# Shaping a nanobody against an aldehyde dehydrogenase

Target, an Actinomycetes aldehyde dehydrogenase (possibly a single domain): MLMADHIVETTVPVTGVETEQDVVKCLQSLYDEFARLGLGQATFEITDEHTVLYIKHKDSIEPDLEAVDHALRAAGDYSIANT

Starting nanobody: QVQLVESGGGLVQPGGSLRLSCAASGSTSSIRVRGWYRQAPGKQRELVAHISRRGKTDYADSVKGRFTISRDNAKNTVYLQMNSLKPEDTAVYYCNEFSRWSLDVDTGYPEPYGSWGQGTQVTVSS

The target site includes a helical face from Glu20 to Ala35, a strand from Gln41 to Ile46, and adjoining loops carrying Glu18 and Asp48. All structures and binding outcomes are computed, with no experiments behind them.

Numbering is sequential along each chain. Replaced residues are the binder's, and the partners they touch are the target's. Each mutant is built on and compared with the current lead, initially the starting nanobody.

## V105I + P110F

Problem: In CDR3, Val105 packs on Phe34 and Gly40, and Pro110 on Leu27. Is V105I + P110F a predicted gain or loss for binding?

Solution: A gain, and this mutant becomes the current lead. Ile105 keeps the backbone hydrogen bonds to Tyr31 and Gly40 and adds packing on Tyr31 and Ala35, while Phe110 stays on Leu27. Fuller hydrophobic coverage probably helps, though neither replacement is isolated.

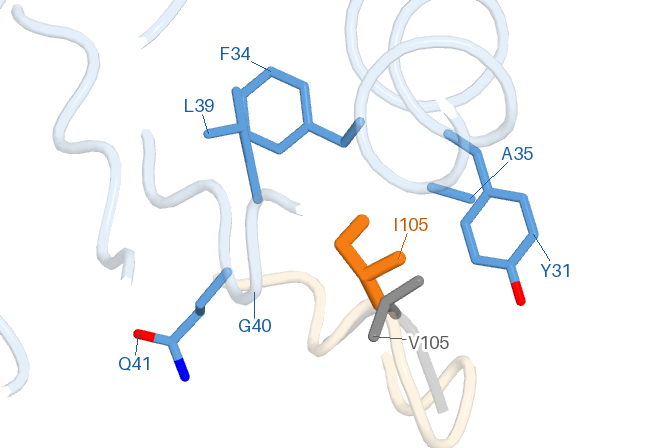
V105I near target Tyr31, Phe34 and Ala35, with the old side chain gray, the new one orange and target residues blue. Dashes in these pictures mark polar contacts in a single prediction; the text goes by what most predictions agree on, which may be fewer bonds.

## S29D + S52E

Problem: Ser29 in CDR1 grazes Asp48, and Ser52 in CDR2 hydrogen-bonds to Glu18. Does S29D + S52E enhance predicted binding?

Solution: No, it is about unaltered, so the current lead stays. Asp29 makes no lasting contact, and Glu52 sits near the like-charged Glu18 and Asp22. New salt bridges from binder Arg34 and Arg53 may offset the repulsion.

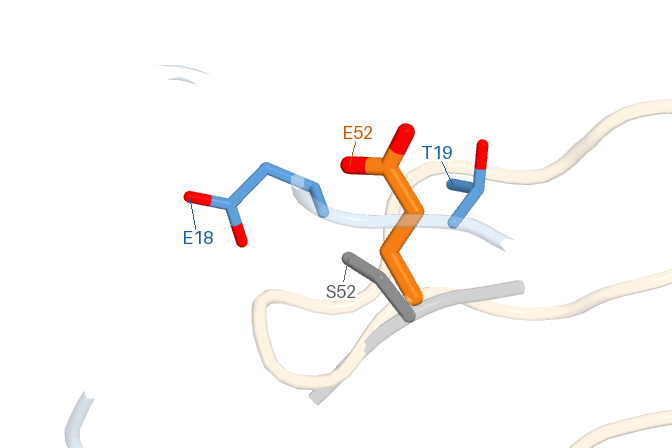
S52E beside target Glu18 and Thr19.

## R100Y + L103N

Problem: In CDR3, Arg100 forms a salt bridge with Glu45, while Leu103 packs on Leu27 and Tyr31. Would dropping R100Y + L103N mean missing a better binder?

Solution: No, drop it; predicted binding declines sharply, and the binder cannot be placed reliably. Losing the charge beside Glu45, putting a small polar amide on a hydrophobic patch, or both could be responsible.

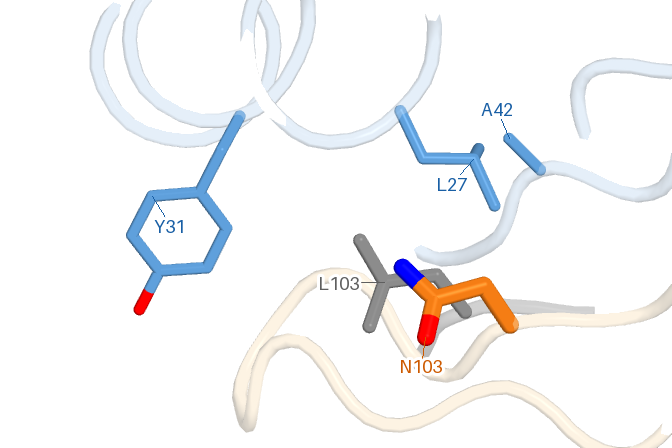
L103N with target Leu27, Tyr31 and Ala42.

## W101G + D106G

Problem: In CDR3, Trp101 packs on Glu20, Val23 and Ile46, while Asp106 brushes Gly40. Which way does predicted affinity move with W101G + D106G?

Solution: It stays about level, as does the choice of lead. Gly101 retains the backbone hydrogen bond to Phe44, and binder Phe98 takes up the tryptophan's packing partners, which may explain the tolerance.

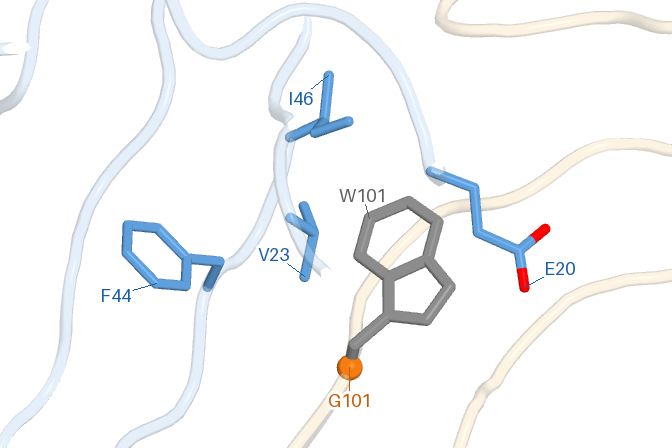
W101G among target Glu20, Val23, Phe44 and Ile46.

## W101G + I105P

Problem: Trp101 lies against Val23 and Ile46, while Ile105 packs around Phe34 and pairs its backbone with Gly40. Is W101G + I105P a predicted gain or loss?

Solution: A large loss, with no dependable binding pose. Gly101 is tolerated alongside D106G, so suspicion falls on proline, which restricts the backbone and has no amide hydrogen to offer Gly40.

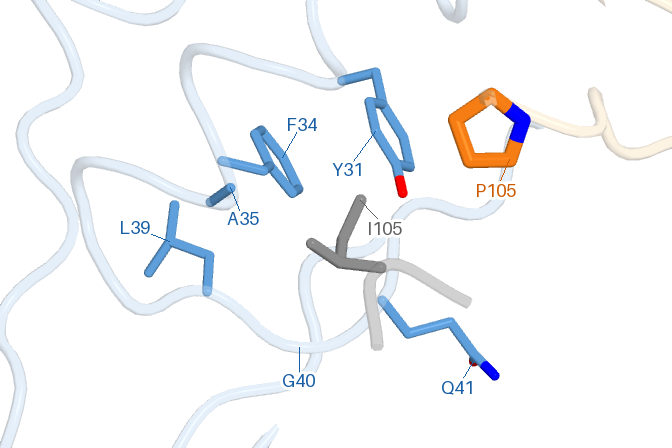
I105P laid onto the earlier design's pose, near target Tyr31, Phe34 and Gly40.

## L103K + F110R

Problem: Leu103 and Phe110 both rest on Leu27. Does L103K + F110R enhance predicted binding?

Solution: No, it greatly reduces it, leaving the binder's position uncertain. Although the target is acidic, this patch is hydrophobic, and burying charges here is probably costly.

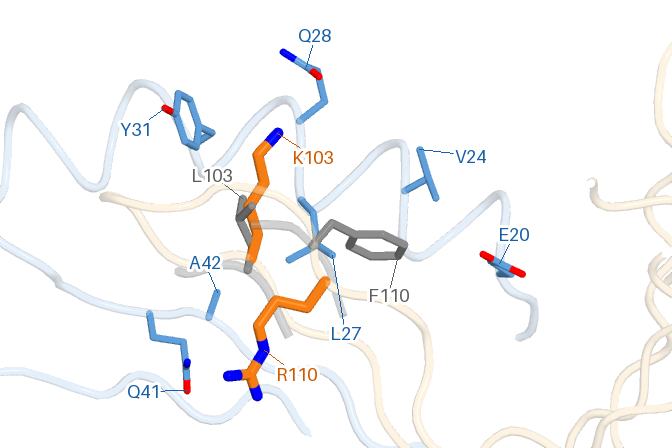
L103K + F110R near target Val24, Leu27 and Tyr31.

## S102Y + D104F

Problem: In CDR3, Ser102 hydrogen-bonds to Thr43, and Asp104 skims Tyr31, Gly40 and Gln41. Would skipping S102Y + D104F mean missing a better binder?

Solution: No, skip it; predicted binding declines. Tyr102 packs on Thr43 without the hydrogen bond, and Phe104 packs on Gln41. Binder Leu103 loses its packing on target Tyr31, and binder Ile105 its hydrogen bond there, suggesting that the rings disturb the loop's seating.

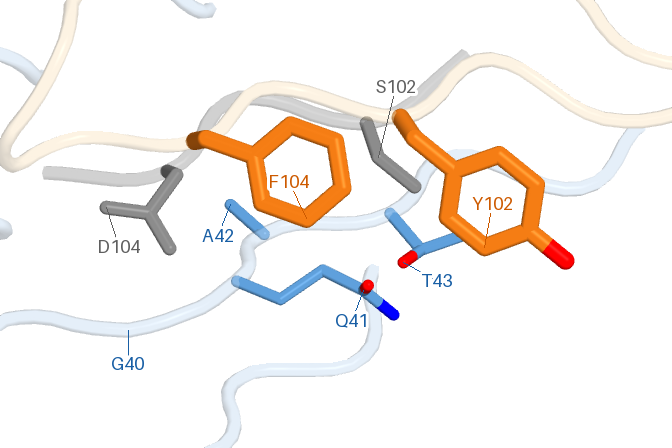
S102Y + D104F along target Gly40 to Thr43.

## S99K + S102K

Problem: In CDR3, Ser99 pairs its backbone with Ile46, and Ser102 hydrogen-bonds to Thr43. Where does predicted affinity go with S99K + S102K?

Solution: Essentially nowhere, and the current lead is retained. Lys99 keeps the backbone bond, while Lys102 trades Thr43 for packing on Gln41. Neither finds a salt bridge, and the Thr43 bond appears dispensable.

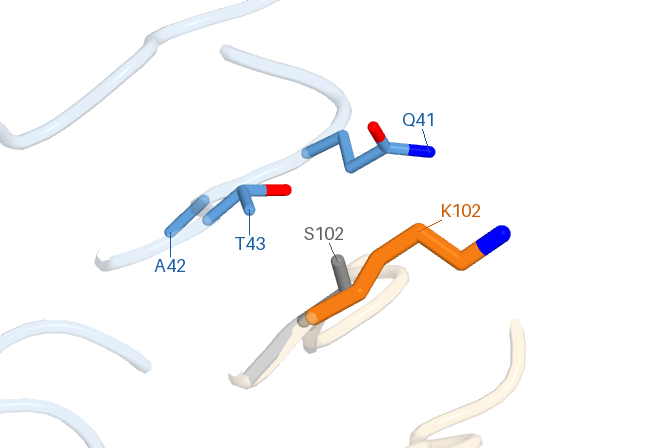
S102K beside target Gln41 and Thr43.

## D104V + G108M

Problem: Asp104 only skims Tyr31, Gly40 and Gln41, and Gly108, also in CDR3, grazes Tyr31. Is D104V + G108M a predicted gain or loss?

Solution: A large loss, and no convincing complex emerges. Such light contacts do not explain it; the original residues may support the loop's shape, as aspartate and glycine often do in turns.

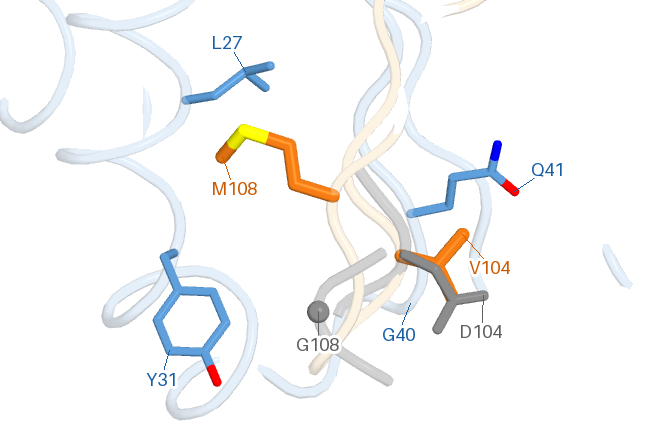
D104V + G108M near target Tyr31, Gly40 and Gln41.

## H50Y + K56R

Problem: In CDR2, His50 packs on Thr19 and Glu20, and Lys56 forms a salt bridge with Asp22. Does H50Y + K56R enhance predicted binding?

Solution: No, it is much the same, so neither replacement is kept. Tyr50 packs on the same residues, and Arg56 bridges to Glu18 instead, apparently an even exchange.

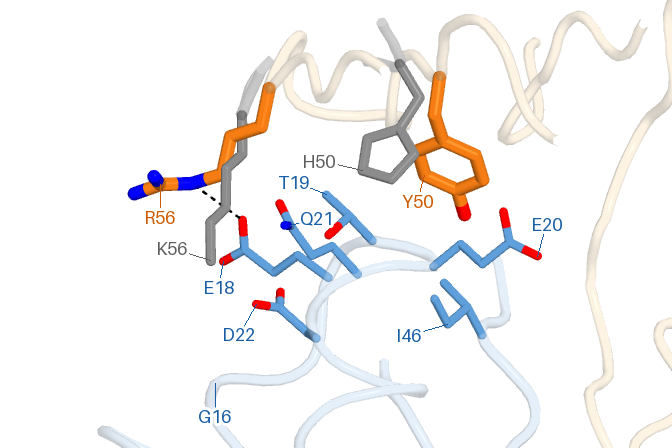
H50Y + K56R facing target Glu18, Thr19, Glu20 and Asp22.

## R32Q + L103Y

Problem: Arg32 in CDR1 forms a salt bridge with Asp48, while Leu103 packs on Leu27 and Tyr31. Would discarding R32Q + L103Y mean missing a better binder?

Solution: Yes, keep it; it is predicted to bind better and becomes the current lead. Gln32 has no stable partner, and Tyr103 keeps Leu27 and the backbone bond to Ala42 but loses Tyr31. The gain may be indirect: binder Phe110 adds packing on Glu20 and Val23, and binder Trp101 hydrogen-bonds to Glu20.

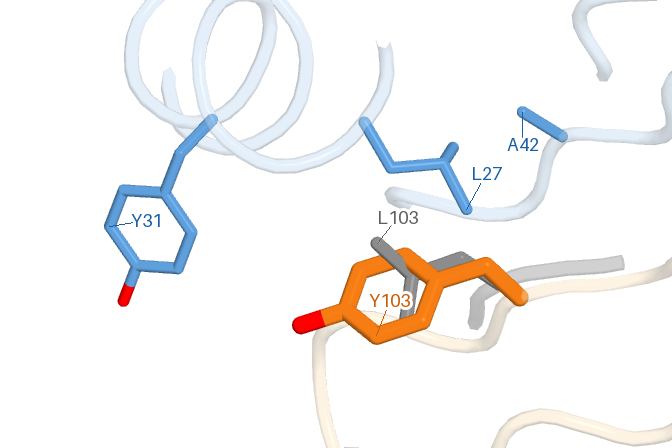
L103Y with target Leu27, Tyr31 and Ala42.

## R100K + P112R

Problem: Arg100 packs on Thr43 and bridges to Glu45, while Pro112 in CDR3 hardly reaches Glu20. Which direction does predicted affinity move with R100K + P112R?

Solution: Upward, making this the current lead. Lys100 packs on Thr43 and Glu45 without the salt bridge, while Arg112 packs on Glu20 and forms one there. That new charge pair is a plausible cause, though it is not tested alone.

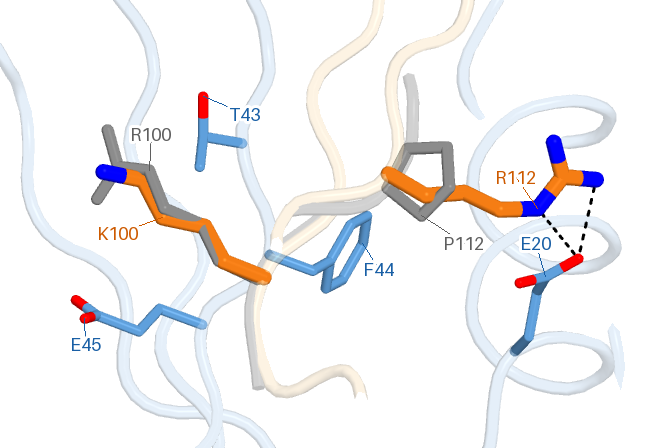
R100K + P112R with target Glu20, Thr43 and Glu45.

## D58T + I105W

Problem: Asp58 in CDR2 hydrogen-bonds to Thr19 and packs on Gln21, while Ile105 now packs on Phe34, Leu39 and Gly40. Is D58T + I105W a predicted gain or loss?

Solution: A large loss. Thr58 scarcely reaches its partners, while Trp105 spreads onto Leu27, Tyr31, Gln41 and Ala42. Despite these extra contacts, the ring may be too bulky to seat well, and the weakened CDR2 contact may contribute.

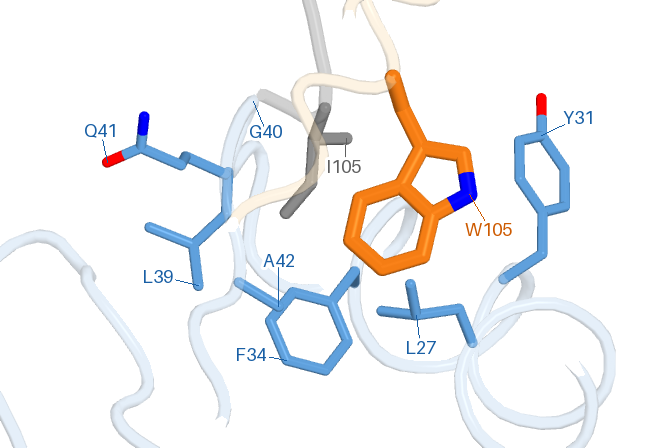
I105W among target Leu27, Tyr31, Phe34 and Gly40.

## D58Y + I105T

Problem: Asp58 holds Thr19 and Gln21, and Ile105 sits by Phe34 and Gly40. Does D58Y + I105T enhance predicted binding?

Solution: No, it is roughly unchanged, and the current lead stands. Tyr58 packs on Gln21 without bonding to Thr19, so that bond seems inessential. Thr105, branched like valine and isoleucine, keeps Phe34 and adds a hydrogen bond to Gly40's backbone.

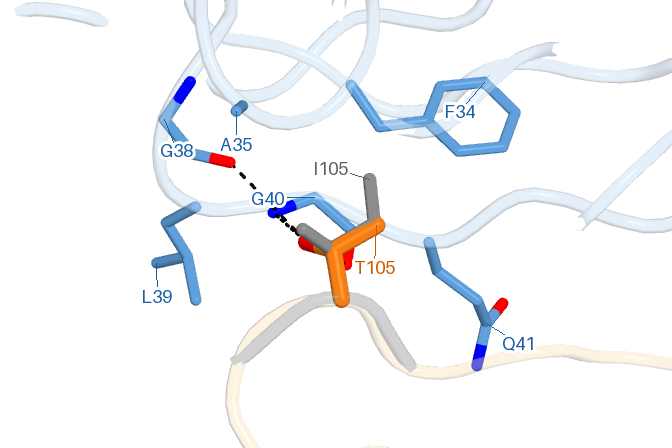
I105T beside target Phe34 and Gly40.

## R54P + R112K

Problem: Arg54 in CDR2 just brushes Glu18, and Arg112 bridges to Glu20. Would leaving out R54P + R112K mean missing a better binder?

Solution: No, leave it out; predicted binding falls steeply. Lys112 preserves the salt bridge, while Pro54 makes no lasting contact. Binder Ser52 loses its bond to Glu18 and CDR1 contacts shift, so proline may distort CDR2, though lysine cannot be cleared.

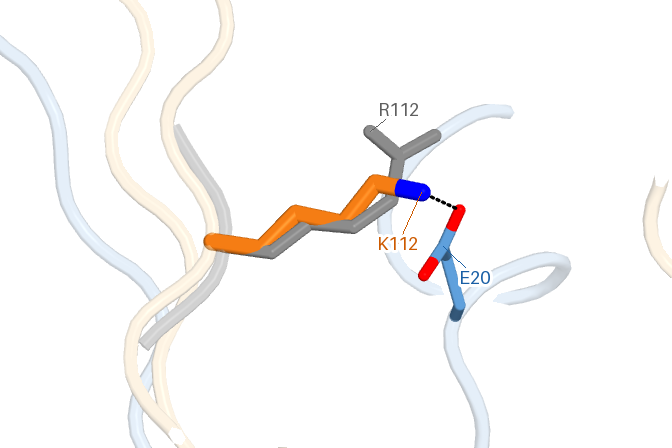
R112K beside target Glu20.

## K56H + W101K

Problem: Lys56 bridges to Asp22, while Trp101 hydrogen-bonds to Glu20 and packs on Val23 and Ile46. Which way does predicted affinity move with K56H + W101K?

Solution: Steeply downward. His56 loses the salt bridge, and Lys101 bridges to Glu20 but leaves Ile46 for Val24 and Leu27. Since glycine is tolerated at 101 in an earlier mutant, a charge among hydrophobic residues or the weakened CDR2 contact is a likelier cause than the missing ring alone.

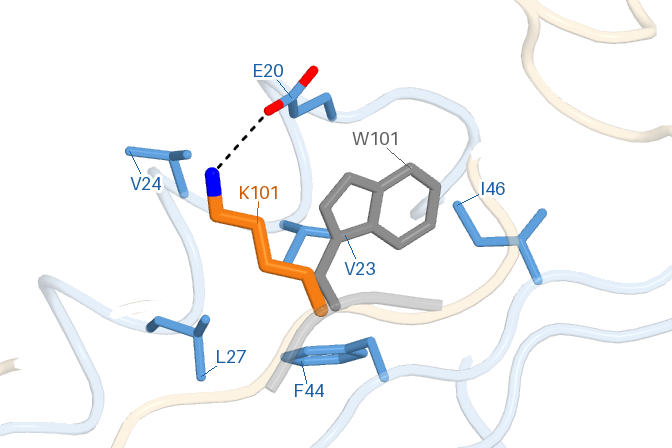
W101K among target Glu20, Val23, Leu27 and Ile46.

## What this target wants

The best design carries R32Q + R100K + L103Y + V105I + P110F + P112R. It is predicted to bind far better than the start, with moderate confidence in the interface.

Final nanobody: QVQLVESGGGLVQPGGSLRLSCAASGSTSSIQVRGWYRQAPGKQRELVAHISRRGKTDYADSVKGRFTISRDNAKNTVYLQMNSLKPEDTAVYYCNEFSKWSYDIDTGYFERYGSWGQGTQVTVSS

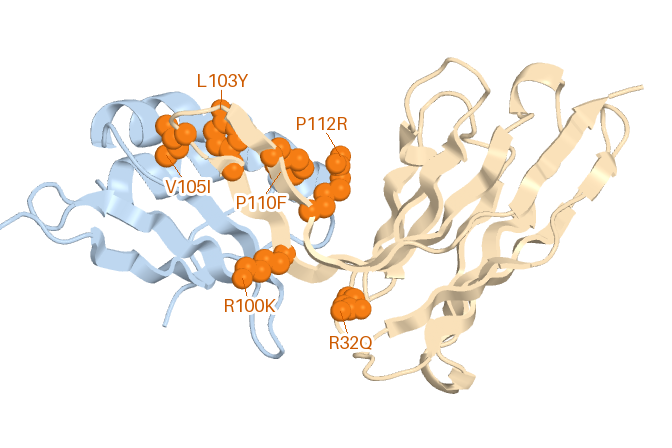
The final complex, with the target pale blue, the binder pale orange and side chains that differ from the start as orange spheres.

The predictions favor a CDR3 running along the target strand, with binder positions 99, 101, 103 and 105 making backbone hydrogen bonds to Ile46, Phe44, Ala42 and Gly40. They favor leucine or tyrosine at 103 and phenylalanine at 110 against Leu27, and a compact, branched side chain at 105 against Phe34. Target Val23 and Ile46 stay covered by binder Trp101 or, in its absence, Phe98.

Positive charge appears to suit the acidic spots: Arg112 at target Glu20, lysine or arginine at 100 near Glu45, and either at 56 near Glu18 and Asp22.

The predictions argue against charged or small polar residues on the Leu27 patch, lysine at 101, proline at 54 or 105, tryptophan at 105, and hydrophobic replacements at 104 and 108. Each is seen only with a second replacement, so these warnings remain inferences.